Antibody variants against ribosomal protein uS17

The target is small ribosomal subunit protein uS17: MSDKIRTLQGRVTSNKMDKTITVAIERQVKHPIYGKYIKRTTKIHAHDEANQCNEGDVVAIRECRPLSKTKSWTLVEVVSKA

The starting antibody Fv, with its heavy chain (HC) and light chain (LC) each numbered sequentially: VH: QVQLQESGPGLVKPSETLSLTCTVSGFSVSNKEWHWVRQAPGKGLEWLGVIINIVFVDYNTPFTSRLTISVDTSKNQFSLKLSSVTAADTAVYYCARARLLAFEHWGQGTLVTVSS VL: EIVLTQSPDFQSVTPKEKVTITCRASQSVDDYLHWYQQKPDQSPKLLIKHASTLASGIPSRFSGSGSGTDFTLTINSLEAEDAATYYCQQSDYLPLTFGQGTKLEIK

All structures and binding outcomes here are a computer model's predictions, not measurements.

What happens with two HC mutations, N to Y at position 53 and V to H at position 55? In the starting design, the first baseline, HC N53 hydrogen bonds to the target's T74 and the backbone of its H47 and E49, while HC V55 only grazes H47 and E49. The variant is far less likely to bind, by the model, and is dropped. It has no reliable placement on the target. Losing the asparagine's hydrogen bonds is a plausible cause, but either mutation could be responsible.

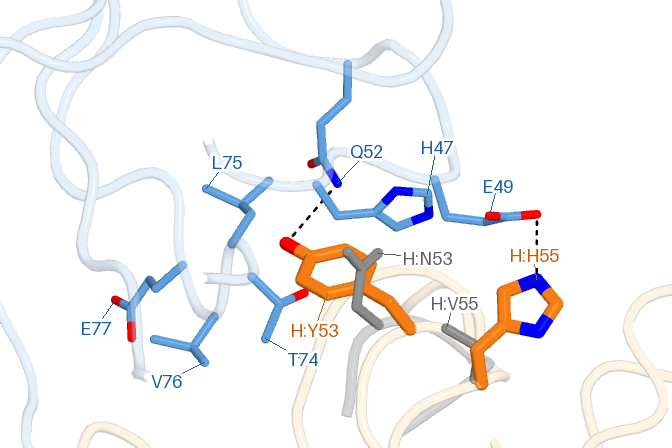
HC N to Y at position 53 and V to H at position 55 near target H47, E49 and T74, with old side chains gray, new ones orange and target residues blue. Only one of the repeated predictions is pictured each time, with dashes for its possible hydrogen bonds; some don't hold up in repeat predictions, and the text doesn't count them.

How does HC I to T at position 52 fare alongside LC D to E at position 92? HC I52 rests against target R62 and V76, and LC D92 forms a salt bridge with target K4 and a backbone hydrogen bond with target I5. The calculation favors the pair, which becomes the baseline. HC T52 keeps only the V76 contact. LC E92 retains the aspartate's bonds and also lies against target K4, which loses its salt bridge to LC D30. The longer acid may fit the lysine better, or the smaller threonine may give target R62 room.

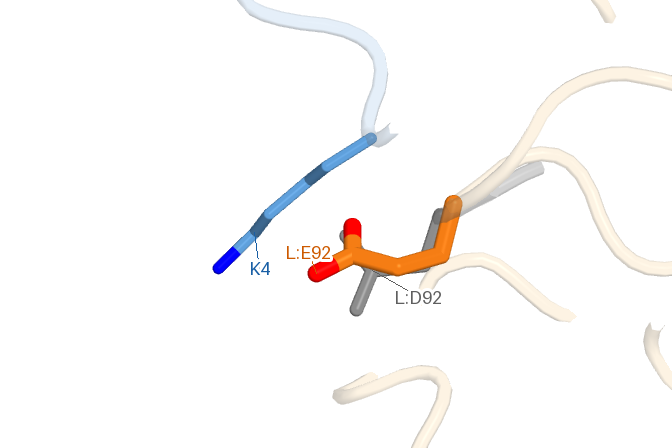
LC D to E at position 92, beside target K4.

What if the HC takes E to Y at position 33 and R to Q at position 99? Both original residues form salt bridges, HC E33 with target R62 and HC R99 with target E77. The change is expected to hurt badly, so the baseline stays. The model cannot place this variant with confidence, perhaps because neutral side chains leave both target charges without their partners.

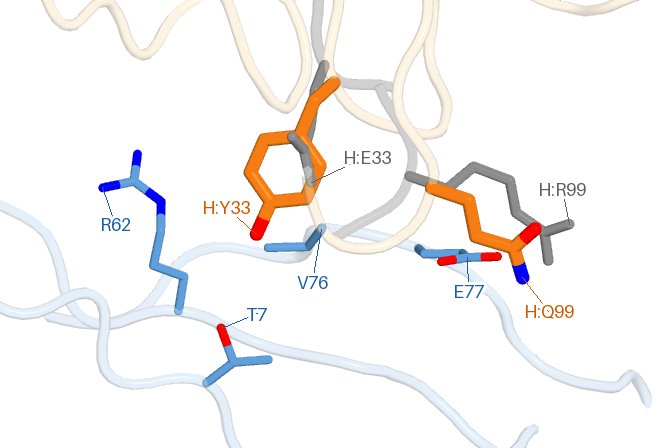
HC E to Y at position 33 and R to Q at position 99, with target T7, R62, V76 and E77.

What comes of HC S to Q at position 28 with HC R to K at position 99? HC S28 just brushes target Q52, and HC R99 pairs with target E77. Predicted binding is about the same, and neither mutation is kept. HC Q28 hydrogen bonds to Q52, while HC K99 touches E77 without a salt bridge. A gain may offset a loss, or both may matter little.

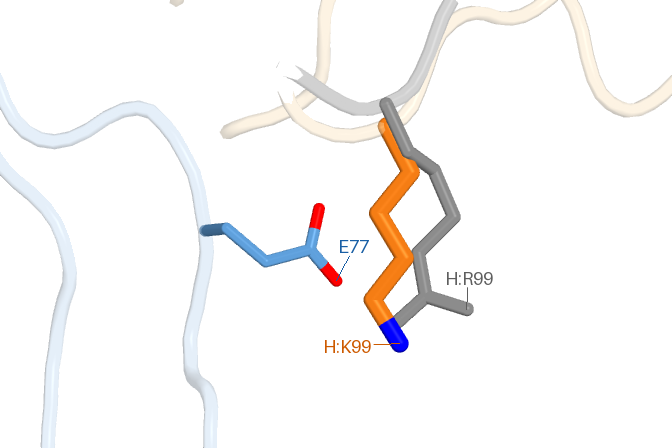
HC R to K at position 99, beside target E77.

How does the model treat HC V to W at position 55 alone? In the current baseline, this valine sits against target E49. The mutation is strongly disfavored and is discarded. No dependable complex emerges to show why, though the large indole ring may not fit this part of the CDR-H2 loop.

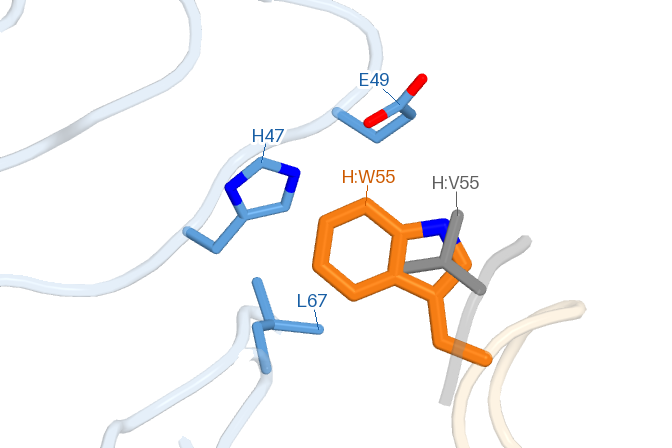
HC V to W at position 55, with target H47, E49 and L67.

What about HC V to A at position 55, together with LC Y to K at position 93? The valine contacts target E49, and the tyrosine lies along target S2, D3 and K4. By the model, binding becomes much less likely, and the baseline holds. There is no trustworthy structure to inspect. Both mutations give up packing surface, and the new lysine might be repelled by target K4, but their effects cannot be separated.

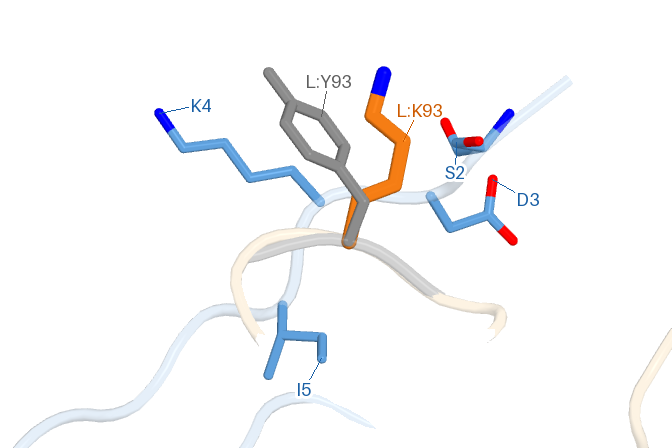
LC Y to K at position 93, overlaid on the baseline's pose with target S2, D3, K4 and I5.

What does HC I to R at position 54 do? The isoleucine leans on target E49. The calculation disfavors the swap, and the isoleucine stays. HC R54 still touches E49 but forms no salt bridge with it. A nearby opposite charge does not guarantee an ion pair, and the arginine may pay for shedding water with little in return.

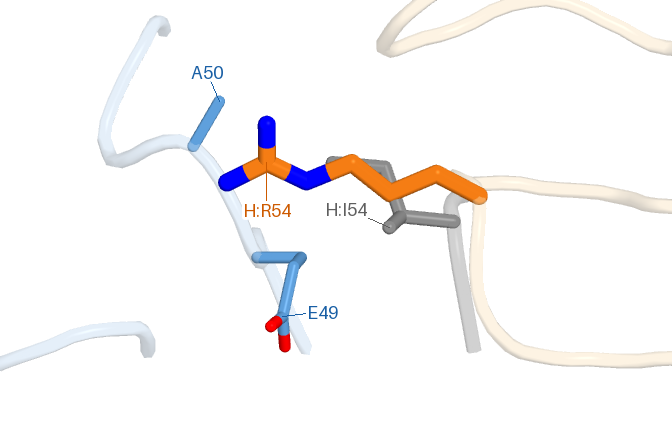
HC I to R at position 54, beside target E49 and A50.

What follows from HC E to V at position 33 plus HC F to T at position 56? HC E33 bridges to target R62, and the ring of HC F56 nestles among target H47, C64, L67 and T74. This variant is far less likely to bind, by the model, and is set aside. HC V33 touches target V76, and HC T56 reaches only T74. Target R62 pairs with HC D58 instead and loses contact with HC L101. The substitute salt bridge apparently cannot make up for the original one and the lost packing together.

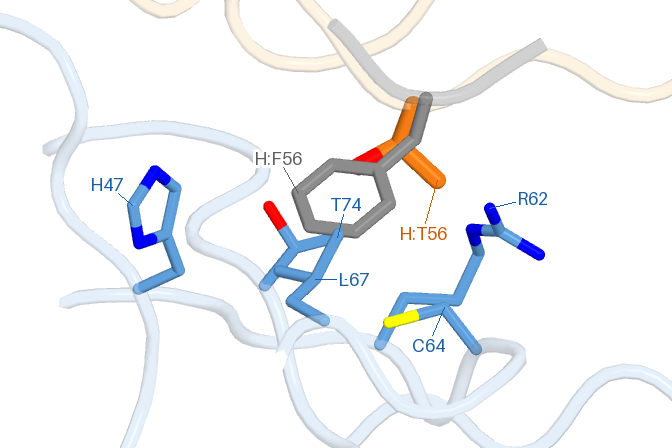
HC F to T at position 56, with target H47, R62, C64, L67 and T74.

How does HC K to H at position 32 turn out? The lysine makes only glancing contact with target V76. This mutation is expected to help, and it joins the baseline. HC H32 rests against target E77, and its backbone hydrogen bonds to that of V76. Nearby, HC N31 trades its hydrogen bond to target Q52 and its contact with target L75 for a bond to the target's V78 backbone. The backbone of HC S30 picks up Q52, and HC N53 gains a bond to the target's E49 backbone. Histidine seems to let CDR-H1 settle along the target's strand.

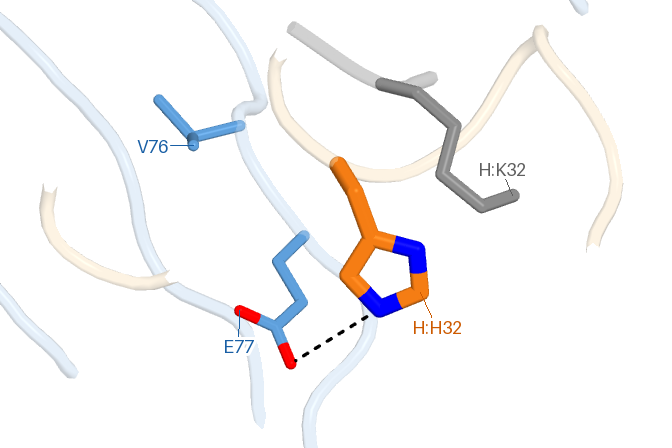
HC K to H at position 32, beside target V76 and E77.

What is the effect of HC F to H at position 56 with LC L to S at position 94? HC F56 now touches target H47, C64, R65, L67 and T74, while LC L94 contacts target I5 and bonds backbone to backbone with target D3. The variant is more likely to bind, by the model, and both mutations are carried forward. HC H56 covers just H47 and T74 but adds a hydrogen bond to T74. LC S94 keeps the leucine's contacts, and HC T52 loses its contact with target V76. A ring that can also hydrogen bond may suit this partly polar patch, though the serine could share the credit.

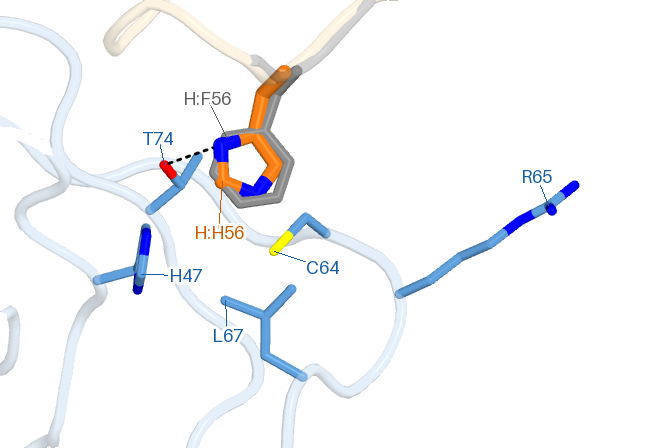
HC F to H at position 56, with target H47, C64, R65, L67 and T74.

What happens on restoring the starting residue with LC E to D at position 92? The glutamate lies against target K4, forms a salt bridge with it, and shares a backbone hydrogen bond with target I5. The calculation sees little difference, so the baseline keeps glutamate. LC D92 preserves the bonds but not the packing, and LC D30 regains its salt bridge with K4. Either acid appears to serve, which hints that the earlier paired gain owes more to HC T52.

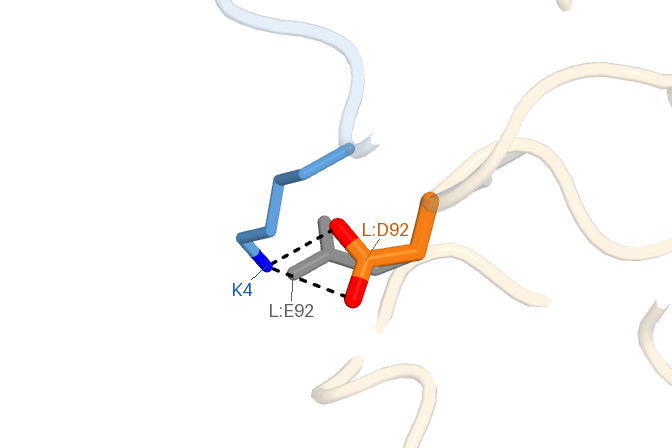
LC E to D at position 92, beside target K4.

How do HC N to I at position 53 and HC H to S at position 56 fare together? HC N53 hydrogen bonds to target T74 and the backbone of target H47 and E49, and touches target L75. HC H56 contacts H47 and bonds to T74. The pair is heavily disfavored by the calculation and is not kept. The model finds no convincing bound arrangement. Isoleucine's side chain cannot hydrogen bond and serine lacks a ring, so either loss might unseat CDR-H2.

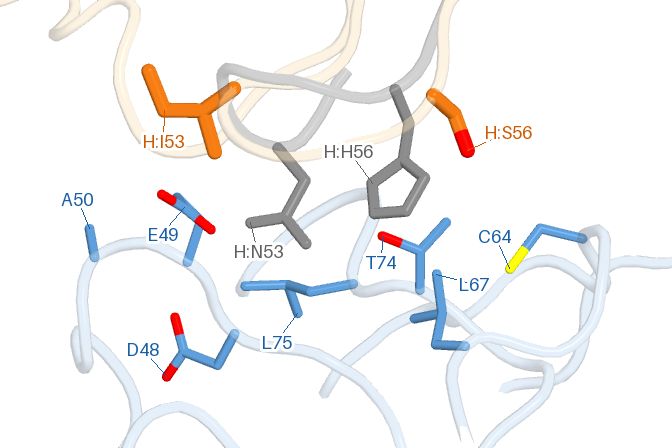
HC N to I at position 53 and H to S at position 56, overlaid on the baseline's pose near target E49, L67, T74 and L75.

What does LC E to Y at position 92 bring? Again, the glutamate holds target K4 by charge and packing, and target I5 through the backbone. The modelled likelihood of binding hardly moves, and the baseline is unchanged. LC Y92 lies against K4, hydrogen bonds to it and keeps the backbone bond to I5. This suggests that the position does not need a negative charge.

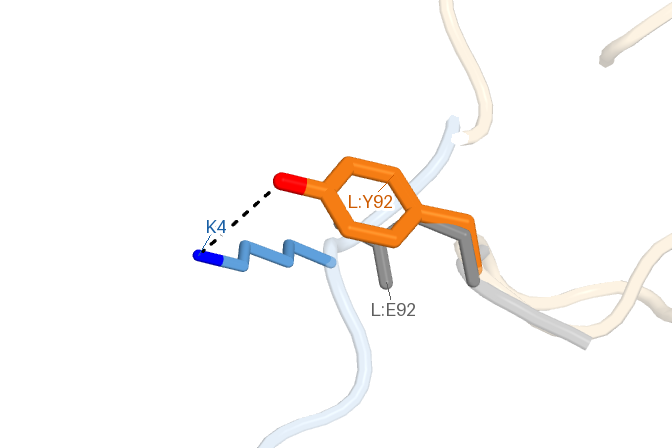
LC E to Y at position 92, beside target K4.

What if the HC receives H to R at position 32 and V to R at position 55? HC H32 bonds to the target's V76 backbone and touches its E77, and HC V55 meets target E49. These mutations are expected to hurt greatly, and both are dropped. The variant's position is too uncertain to read contacts from. Despite the nearby target acids, long charged side chains may fit poorly at one or both sites.

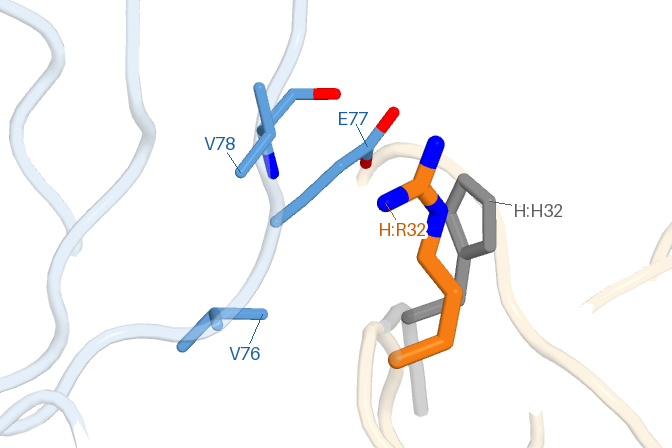
HC H to R at position 32, overlaid on the baseline's pose with target V76, E77 and V78.

Where do HC H to A at position 56 and HC R to Q at position 99 lead? The histidine contacts target H47 and hydrogen bonds to target T74, and the arginine forms a salt bridge with target E77. The model rates the variant less likely to bind, so the baseline stands. HC A56 merely touches T74, and HC Q99 makes a neutral hydrogen bond to E77. Both interactions are probably weaker, though the share of each is unknown.

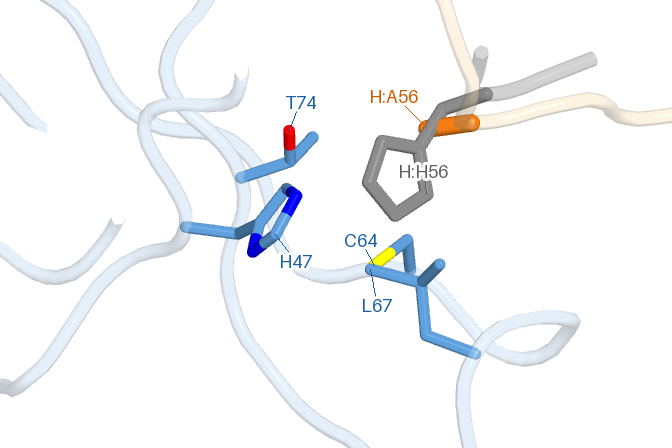
HC H to A at position 56, with target H47, C64, L67 and T74.

How does HC N to W at position 31 compare? The asparagine sits against target E77 and hydrogen bonds to the target's V78 backbone. Tryptophan is disfavored by the calculation and is not adopted. HC W31 lies on target Q52 and V78 without that bond. Elsewhere, HC T52 regains target V76 and HC I54 loses target A50. Added bulk seems a poor substitute for a well-placed hydrogen bond.

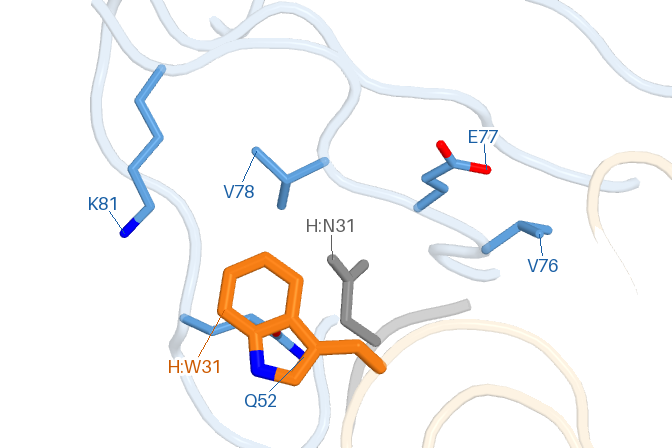
HC N to W at position 31, with target Q52, V76, E77 and V78.

What results from HC E to A at position 33 with LC S to Y at position 94? HC E33 pairs with target R62 and touches target V76, while LC S94 contacts target I5 and bonds to the target's D3 backbone. Binding is far less likely, by the model, and the baseline remains. LC Y94 keeps the serine's contacts, but HC A33 scarcely reaches V76. Target R62 again turns to HC D58 and away from HC L101, and HC T52 picks up V76. The lost salt bridge is the likelier cause, although the tyrosine is not tested alone.

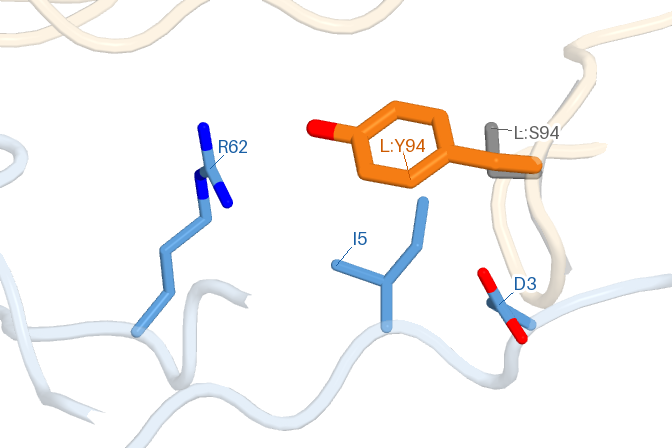
LC S to Y at position 94, with target D3, I5 and R62.

The best design overall is far more likely to bind than the start, by the model. Its HC carries K to H at position 32, I to T at position 52 and F to H at position 56, and its LC carries D to E at position 92 and L to S at position 94.

Its sequence is: VH: QVQLQESGPGLVKPSETLSLTCTVSGFSVSNHEWHWVRQAPGKGLEWLGVITNIVHVDYNTPFTSRLTISVDTSKNQFSLKLSSVTAADTAVYYCARARLLAFEHWGQGTLVTVSS VL: EIVLTQSPDFQSVTPKEKVTITCRASQSVDDYLHWYQQKPDQSPKLLIKHASTLASGIPSRFSGSGSGTDFTLTINSLEAEDAATYYCQQSEYSPLTFGQGTKLEIK

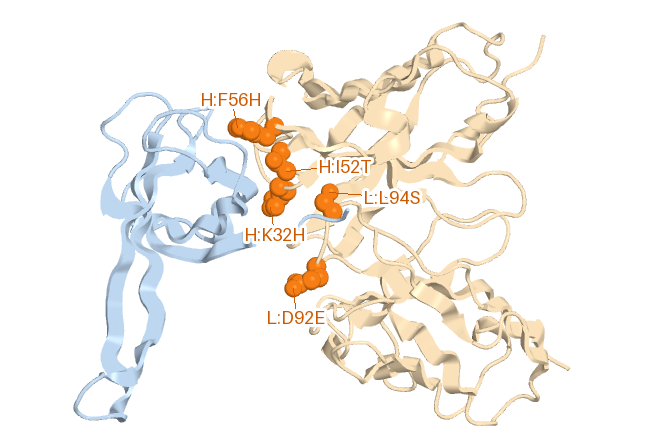
The whole final complex, with the target pale blue, the binder pale orange and side chains that differ from the start as orange spheres.

Against this target, the predictions favor a binder that meets the stretch from T74 to V78 with well-placed polar groups. In CDR-H1, that means asparagine at HC 31 for the target's V78 backbone and histidine at HC 32 beside its V76 and E77, each supported by a single mutation. In CDR-H2, it means asparagine at HC 53 and histidine at HC 56 around target H47 and T74, with threonine at HC 52, though this evidence comes from paired mutations. Next to target E49, the branched nonpolar HC I54 and V55 are preferred.

Among the charges, glutamate at HC 33 facing target R62 looks most important, since every variant lacking it is strongly disfavored, although each also carries another mutation. HC R99 pairs with target E77, and lysine appears tolerable there in the one combination tried. The LC holds the target's S2 to I5 through backbone hydrogen bonds and the ring of LC Y93, while LC 92 accepts glutamate, aspartate or tyrosine.

The predictions argue against tryptophan at HC 31 or 55, against adding arginine simply because a target acid is near, and, less directly, against replacing HC E33 or N53 or shrinking HC 56 to a side chain without a ring.